# Antibody variants against a DUF3240 domain-containing protein

The target is a DUF3240 domain-containing protein from Campylobacterales.

Target sequence: MRLSGMDIYFEIANKDTLVDLLLEEGYDDFYFFPCKRYSAGAFLISAEEQVSARRDFGLFRLFLHETEAIVLSAAIKRELKDKTIKIFVNELKEL

Starting antibody Fv, with each chain numbered sequentially: VH: QVQLVQSGAEVKKPGASVKVSCKASGYIFTRHVLNWMRQAPGQGLEWMGWIAGYEGEIKYADKFQGRVTFTLDTSISTAYMELSRLRSDDTAVYYCARMRISNMLFDYWGQGTLVTVSS VL: DVVMTQSPLSLPVTLGQPASISCRSSQSLSEDGADKFLHWYLQKPGQSPQLLIYKVSNRESGVPDRFSGSGSGTDFTLKISRVEAEDVGVYYCMQANYIPFTFGQGTKLEIK

The predicted pose of the binder on its target:
Amino acid sequence: MRLSGMDIYFEIANKDTLVDLLLEEGYDDFYFFPCKRYSAGAFLISAEEQVSARRDFGLFRLFLHETEAIVLSAAIKRELKDKTIKIFVNELKEL
Amino acid sequence: QVQLVQSGAEVKKPGASVKVSCKASGYIFTRHVLNWMRQAPGQGLEWMGWIAGYEGEIKYADKFQGRVTFTLDTSISTAYMELSRLRSDDTAVYYCARMRISNMLFDYWGQGTLVTVSS
Amino acid sequence: DVVMTQSPLSLPVTLGQPASISCRSSQSLSEDGADKFLHWYLQKPGQSPQLLIYKVSNRESGVPDRFSGSGSGTDFTLKISRVEAEDVGVYYCMQANYIPFTFGQGTKLEIK
């Protein structure tokens, strides 16, 4: 198993819930990046609301094993069921 | 106090099904992953899989795929393991255990449920 | 599947003497810089397993310091510096780096 970077994109309203989950599962050292998401789905609300397509999101980045990421992603998806969340895993080399 | 309390012993005939319950207390049930293990008499431990949610967040060990079903009832903080088409070599003590994800380990175990399969 | 092989399978020990249990994995558990999820559990007679050592060498809270773990590559060792009567039971190593998670066969420690 190789070291992985785990990226968790989430709606900012869910930040505190996700932090509580991470801390409960023993993750107390991770990075937070505030961000904006541009989504074509927001345009389906109204063809004239192009500026409102931006939504406040966050990104958490963790460094962990791929198997660890698999189990943690299952816990996150359960906790944030029916919320917009995207989870990605990248292979990494630490120098 | 974290506790996992399992249902009582069961005696089954070959071809039947068994459903073992695991009631959790002392922690936030929806924030943890439960695993199931079994231990045949006089034998070692065998991992059966985990459940973190409904069908998309469940992992079954290949050996049990197609015969085992994990479910949750979050309203009563209870996990269930159902094993179908029982055989005599399914006779074992079945355990649920809570996972500590950051260390990938089982920190709290149920007391075990003996399932005896005999004709 | 990663096969975990323990030796010895039966370990009679005199009270107060040291004990050593070996666990070997069929392949390396992790590459450089990644954690090894190699754990040791004790199942005392009539009880459920309980965690002793996690990630090769870390003692779980409440575990006496006479228990220590070590290892590298594919070879891991649990040591008890001075065996006490309460140490009787079956010791299992387990790996969680690969799915499926796998246990060693167990080592039954007895006082002779």
């Amino acid at each position: 198993m190789r070291l992985s970077g785990m990226d968790i994109y989430f709606e900012i309203a869910n930040k505190d819930t996700l932090v509580d989950l991470l801390l409960e599962e023993g993750y107390d050292d991770f990075y937070f990046f505030p961000c904006k998401r541009y989504s074509a789905g927001a345009f389906l609300i109204s063809a004239e609301e192009q500026v409102s397509a931006r939504r406040d999101f966050g990104l958490f980045r963790l460094f962990l094993h791929e198997t660890e990421a698999i189990v943690l992603s299952a816990a996150i998806k359960r906790e944030l069921k029916d919320k917009t969340i995207k989870i990605f895993v990248n292979e990494l080399k630490e120098l | 106090q974290v506790q996992l309390v399992q249902s009582g012993a069961e005696v089954k005939k070959p071809g039947a099904s068994v459903k073992v319950s695991c009631k959790a207390s002392g922690y936030i049930f929806t924030r943890h992953v439960l695993n199931w293990m079994r231990q045949a008499p006089g034998q070692g431990l065998e991992w059966m899989g985990w459940i973190a949610g409904y069908e998309g967040e469940i992992k079954y060990a290949d050996k049990f795929q197609g015969r085992v079903t994990f479910t949750l009832d979050t309203s009563i903080s209870t996990a269930y393991m159902e094993l179908s088409r029982l055989r005599s070599d399914d006779t074992a003590v079945y355990y649920c255990a809570r996972m500590r994800i950051s260390n990938m380990l089982f920190d709290y175990w149920g007391q075990g449920t003996l399932v005896t399969v005999s004709s | 599947d990663v096969v975990m092989t323990q030796s010895p399978l039966s370990l009679p020990v005199t009270l107060g003497q040291p004990a050593s249990i070996s666990c070997r994995s069929s392949q390396s558990l992790s590459e450089d810089g990644a954690d090894k999820f190699l754990h040791w559990y004790l199942q005392k007679p009539g009880q459920s397993p309980q965690l002793l050592i996690y990630k090769v060498s870390n003692r779980e809270s409440g575990v006496p310091d006479r228990f220590s773990g070590s290892g590298s590559g594919t070879d891991f060792t649990l040591k008890i510096s001075r065996v006490e009567a309460e140490d009787v039971g079956v010791y299992y190593c387990m790996q969680a780096n690969y799915i499926p998670f796998t246990f060693g066969q167990g080592t039954k420690l007895e006082i002779k």

All structures and binding outcomes here come from computation, and none has been measured.

## CDR-H2 and CDR-L1

Q: What does heavy-chain Y54→F, in CDR-H2, do to the starting design?

A: The variant scores about level with the start, which remains the current lead. The tyrosine rests against target K81, while phenylalanine, the same ring without the hydroxyl, only grazes it. That contact seems to count for little in this setting.

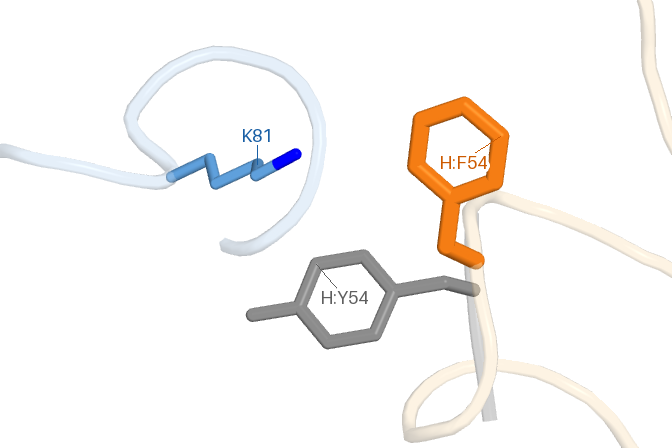
Heavy-chain Y54→F beside target K81, with the old side chain in gray, the new one in orange and the target residue in blue. These views use one predicted model apiece and draw its polar contacts as dashes; the text counts only contacts that most of the models share.

Q: How does light-chain E31→Y, in CDR-L1, fare?

A: Predicted stability is essentially unchanged, and the mutation is not kept. The glutamate lies against target R2, whereas the tyrosine just brushes target M1. Heavy-chain I101 also loses a backbone hydrogen bond to target Y27, without an evident net cost.

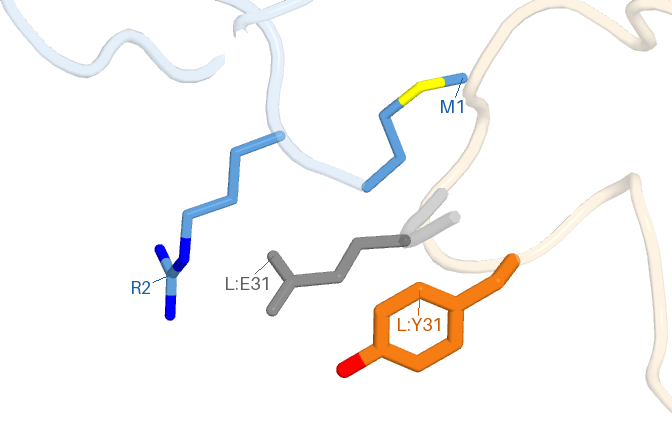
Light-chain E31→Y, shown with target M1 and R2.

## The heavy-chain loops

Q: What happens with heavy-chain M104→F, in CDR-H3?

A: It is predicted to stabilize the complex and becomes the current lead. Methionine contacts target T67, E68 and V71, and phenylalanine keeps T67 and E68. A rigid ring may suit this helical surface better than a flexible chain, though contacts shift elsewhere too.

Heavy-chain R31 gains a salt bridge to target E24 and contact with target E79, and heavy-chain Y54 settles against target R78. Meanwhile, heavy-chain V33 leaves target V71, and heavy-chain A52 loses its contact with target A74 and its backbone hydrogen bond to target R78. The benefit may come partly from this rearrangement.

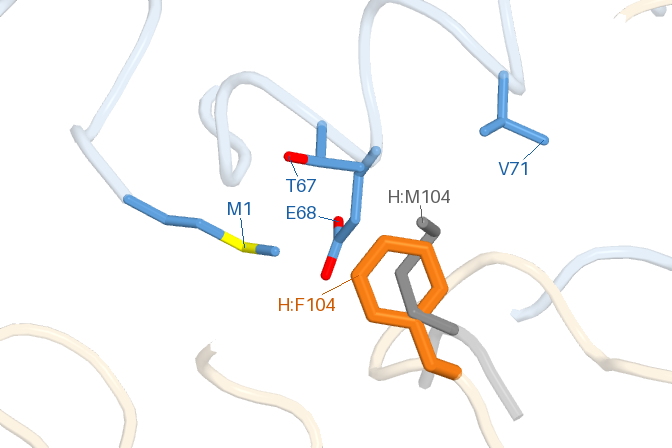
Heavy-chain M104→F among target M1, T67, E68 and V71.

Q: With heavy-chain F104 in place, what does heavy-chain Y54→F do?

A: This variant scores above the current lead and replaces it, so both phenylalanines are carried forward. Tyrosine leans only on target R78, while phenylalanine lies along target V71, A74, A75 and R78. Removing the hydroxyl plausibly lets the ring settle onto this largely nonpolar helix face. The same mutation is neutral in the starting design, so its effect depends on the surrounding sequence.

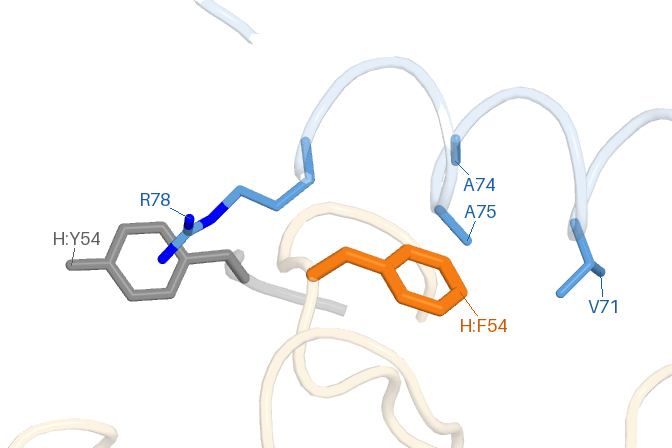
Heavy-chain Y54→F with target V71, A74, A75 and R78.

Q: What is the effect of heavy-chain S102→D, in CDR-H3?

A: It is predicted to destabilize the complex severely and is set aside. The serine forms a backbone-to-backbone hydrogen bond with target E25, bonds to the backbone of target G26, and nestles against G26 and Y27. The aspartate variant cannot be placed reliably on the target, so its contacts are unknown. A likely difficulty is the negative charge arriving near target E25 and nearby backbone carbonyls.

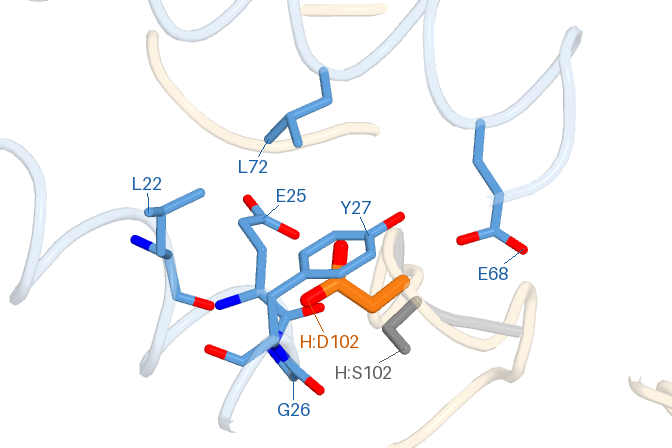
Heavy-chain S102→D laid onto the earlier design's pose, with target residues including E25, G26, Y27 and E68.

Q: How does heavy-chain T30→W, in CDR-H1, compare?

A: It scores about the same as the current lead, which stays. Threonine contacts target R78, and the larger tryptophan reaches target E79 as well. However, heavy-chain R31 stops packing against E79, and heavy-chain H32 and I101 lose hydrogen bonds to target E25. The gains and losses may cancel.

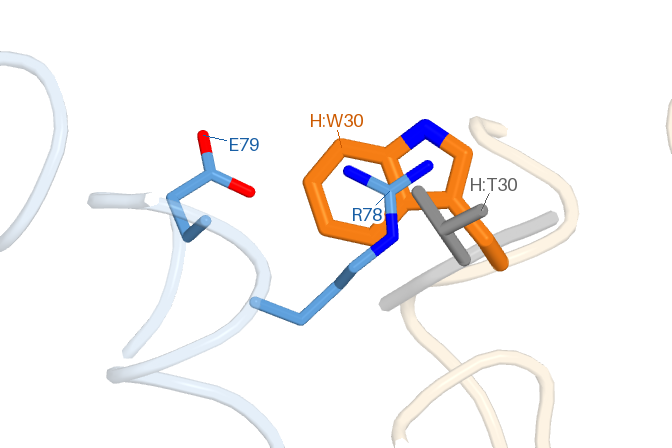
Heavy-chain T30→W next to target R78 and E79.

Q: What about the adjacent mutation, heavy-chain R31→Y?

A: The variant scores far below the current lead and is dropped. Arginine lies against target L21 and E79 and forms salt bridges with target E24 and E79. Tyrosine covers target D20, L21, E24 and E79, but has no positive charge to offer this acidic patch, which probably explains part of the loss.

Neighboring contacts also change. Heavy-chain T30 gains a hydrogen bond to target E79, and the backbones of heavy-chain H32 and A52 bond to target R78. In exchange, T30 loses its packing against R78, H32 its hydrogen bond to target E25, and heavy-chain F54 its contact with target V71.

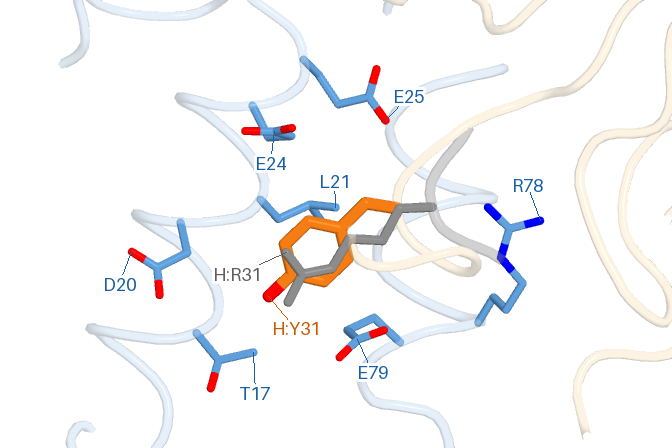
Heavy-chain R31→Y amid target residues including D20, L21, E24 and E79.

## CDR-L1 and CDR-H3

Q: What comes of light-chain A34→T, in CDR-L1?

A: The prediction hardly moves, and alanine is retained. Alanine skims target M1, and threonine extends to target R2, L3 and H65 as well, but all of these contacts are faint. Being near more residues apparently adds little without a close fit.

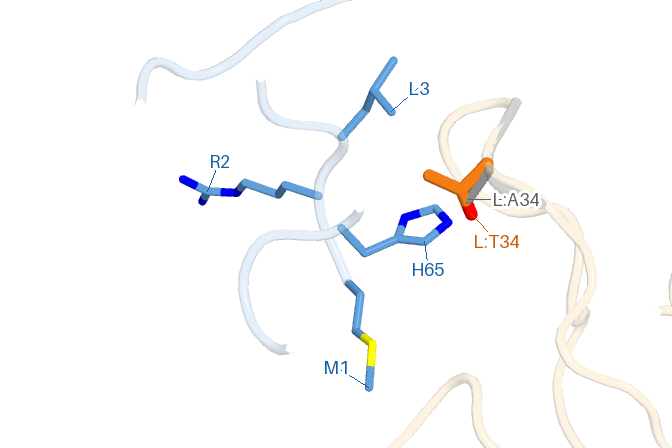
Light-chain A34→T with target M1, R2, L3 and H65.

Q: How does the design respond to heavy-chain M99→D, in CDR-H3?

A: The mutation is predicted to destabilize the complex greatly, so the current lead stands. Methionine makes only glancing contact with target E25, and the aspartate variant yields no dependable bound structure. Direct contacts do not explain so large an effect. Methionine may support the shape of the loop, or the new charge may be repelled by the acidic target surface.

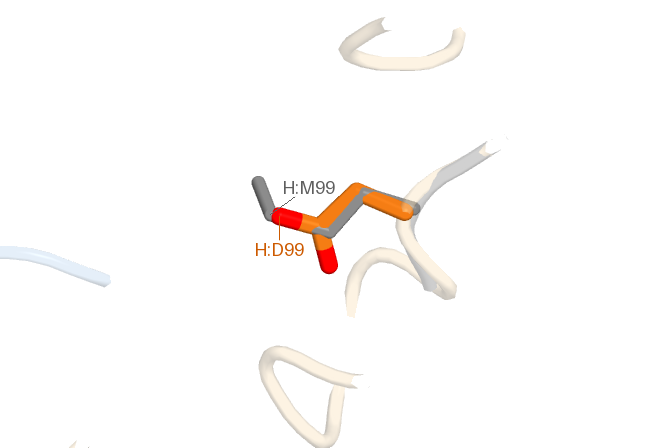
Heavy-chain M99→D laid onto the earlier design's pose, with no target residue close enough to draw.

Q: Where does heavy-chain F104→Q, in the same loop, rank?

A: It scores far below the current lead, and phenylalanine stays. The ring sits against target M1, T67 and E68. Glutamine loses M1 but still contacts T67 and E68, hydrogen bonding to T67 and to the backbone of E68.

Elsewhere, heavy-chain N103 gains a backbone hydrogen bond to target E68, light-chain Y98 bonds to the backbone of target M1, and light-chain D32 meets target K93. Heavy-chain I101 loses its backbone pairing with target E25. The added polar contacts seem a poor substitute for the broad nonpolar face of a ring.

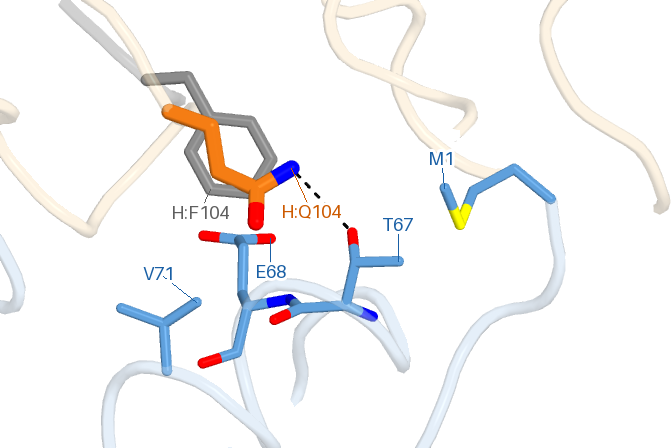
Heavy-chain F104→Q beside target M1, T67, E68 and V71.

## Across CDR-H2, CDR-H1 and CDR-H3

Q: What does heavy-chain F54→D do in CDR-H2?

A: It scores on a par with the current lead and is not adopted. The ring's contacts with target V71, A74, A75 and R78 disappear, and aspartate finds no lasting partner. Heavy-chain T30 trades packing against target R78 for a backbone hydrogen bond. At target E68, heavy-chain N103 gains a backbone hydrogen bond while heavy-chain I101 loses contact. These shifts may compensate, but the ring looks less essential than its contacts suggest.

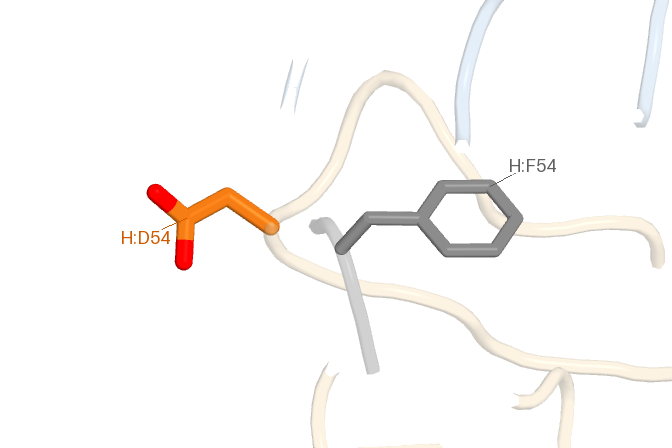
Heavy-chain F54→D with the old binder laid onto the new pose and no target residue near enough to draw.

Q: What follows from heavy-chain R31→S, in CDR-H1?

A: It is predicted to destabilize the complex, so arginine is kept. Serine hydrogen bonds to target E79, but gives up the salt bridges to target E24 and E79 and the contact with target L21. A new backbone hydrogen bond from heavy-chain N103 to target E68 does not make up the difference. Since a small and a large neutral residue both fall short, arginine's charge probably matters.

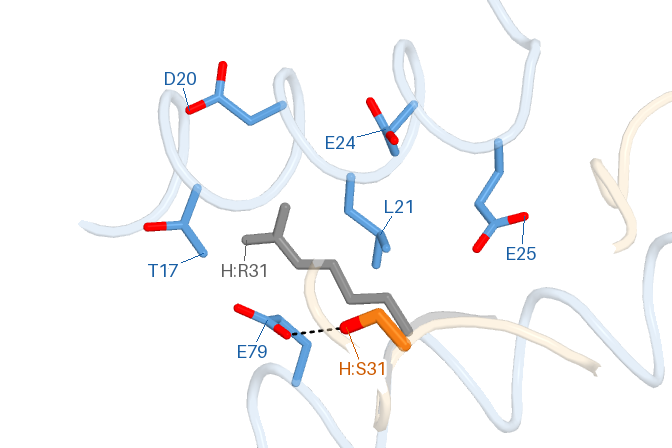
Heavy-chain R31→S with target residues including L21, E24 and E79.

Q: How does heavy-chain S102→R, in CDR-H3, turn out?

A: Predicted stability stays about the same, and serine remains. Arginine preserves the backbone pairing with target E25 and the contacts with target G26 and Y27, but lacks serine's hydrogen bond to G26. Heavy-chain I101 loses its own backbone pairing with E25, while the backbone of heavy-chain N103 bonds to target E68. The position accepts a long, positive side chain, which suggests that aspartate's problem is charge rather than size.

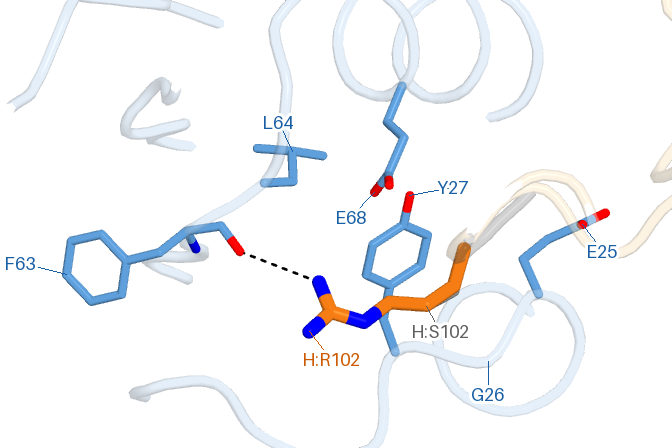
Heavy-chain S102→R near target E25, G26, Y27, F63, L64 and E68.

Q: And heavy-chain N103→G, one step along the loop?

A: This mutation is predicted to stabilize the complex, and the variant becomes the current lead. Asparagine scarcely reaches target E68, whereas glycine hydrogen bonds to it through the backbone. Heavy-chain F104 also gains contact with target V71. Glycine allows backbone angles that other residues disfavor, which may help the loop seat itself. A backbone bond to E68 also appears in variants that bring no gain, so it is unlikely to be the whole explanation.

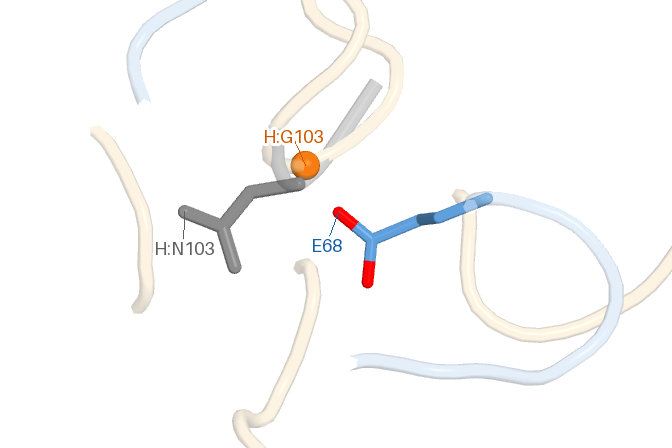
Heavy-chain N103→G alongside target E68.

## Loops of both chains

Q: What is the result of light-chain D32→E, in CDR-L1?

A: The variant roughly ties with the current lead and is not carried forward. Aspartate has a marginal contact with target L3, and glutamate has a similarly marginal one with target R2. The charge is unchanged, and the extra length produces no firm interaction.

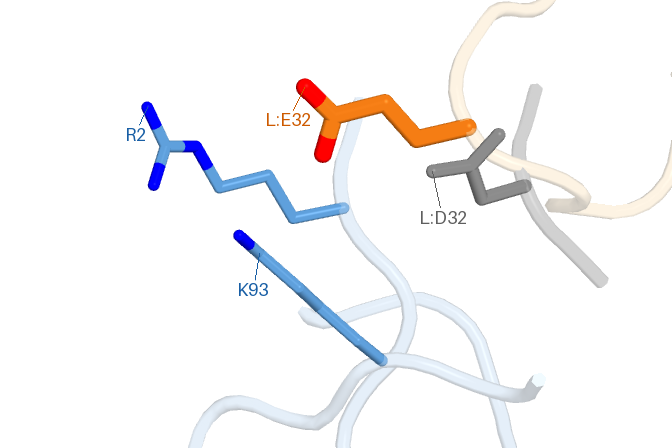
Light-chain D32→E, shown with target R2 and K93.

Q: What does heavy-chain R98→L do at the base of CDR-H3?

A: It scores below the current lead, which keeps its arginine. That arginine only just reaches target E24, while leucine makes no consistent target contact. Heavy-chain H32 also stops packing against target E25. The arginine may contribute through longer-range attraction to the acidic patch or by positioning neighboring residues.

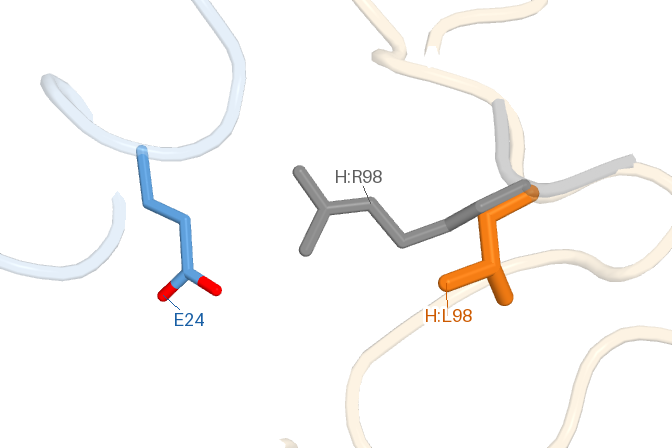
Heavy-chain R98→L near target E24.

Q: How does heavy-chain F54→S, in CDR-H2, compare?

A: It leaves predicted stability about where it is, and phenylalanine is retained. The ring spans target V71, A74, A75 and R78, whereas serine merely brushes R78. Heavy-chain R98 gains a salt bridge to target E24, heavy-chain T30 swaps packing against target R78 for a backbone hydrogen bond, and heavy-chain R31 loses its packing against target E79. As with aspartate here, adjustments elsewhere may offset the missing ring.

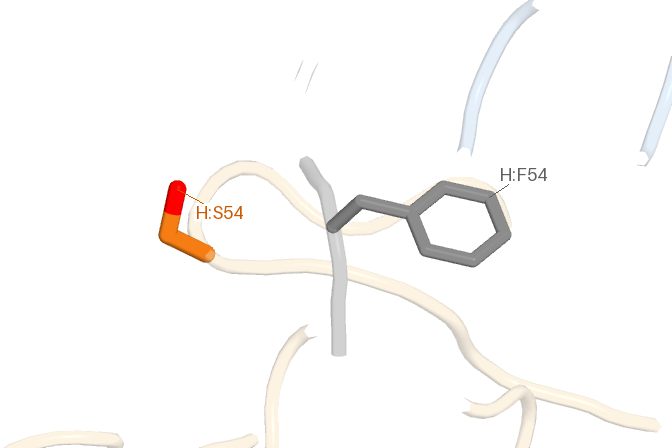
Heavy-chain F54→S with the old binder laid onto the new pose and no target residue close enough to show.

## The whole interface

The best design overall carries heavy-chain M104→F, Y54→F and N103→G. It scores far above the start, and its interface is predicted with confidence.

Final sequence: VH: QVQLVQSGAEVKKPGASVKVSCKASGYIFTRHVLNWMRQAPGQGLEWMGWIAGFEGEIKYADKFQGRVTFTLDTSISTAYMELSRLRSDDTAVYYCARMRISGFLFDYWGQGTLVTVSS VL: DVVMTQSPLSLPVTLGQPASISCRSSQSLSEDGADKFLHWYLQKPGQSPQLLIYKVSNRESGVPDRFSGSGSGTDFTLKISRVEAEDVGVYYCMQANYIPFTFGQGTKLEIK

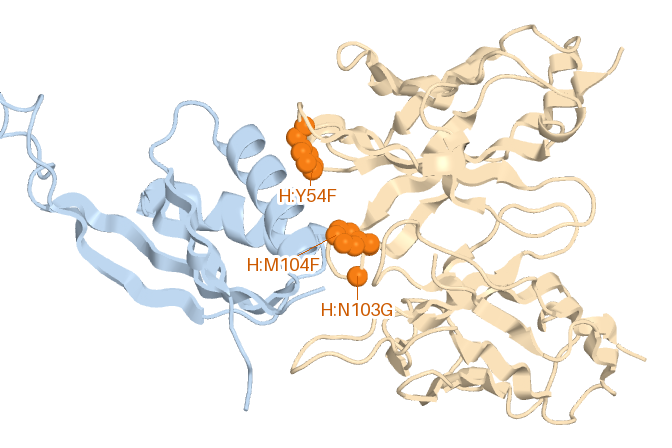
The final complex, with the target in pale blue, the binder in pale orange and the side chains that differ from the start as orange spheres.

The predictions favor an interface centered on heavy-chain CDR-H3. Heavy-chain I101, never varied here, lies against target E25, Y27, E68, V71 and L72. Heavy-chain position 102 pairs its backbone with target E25 and accepts serine or arginine. Glycine is favored at heavy-chain 103, followed by phenylalanine at 104 against target T67, E68 and V71.

They also favor positive charge facing the target's acidic patch, with heavy-chain R31 bridging to target E24 and E79 and heavy-chain R98 nearby. At heavy-chain 54, phenylalanine scores above tyrosine once F104 is present, yet aspartate and serine do about as well as phenylalanine, so a ring appears optional. Light-chain A34, D35 and F37 meet the target around H65, though the CDR-L1 mutations tested make little difference.

The predictions argue against aspartate at heavy-chain 99 or 102, neutral replacements for heavy-chain R31 or R98, and trading the ring at heavy-chain 104 for glutamine, even when that adds hydrogen bonds.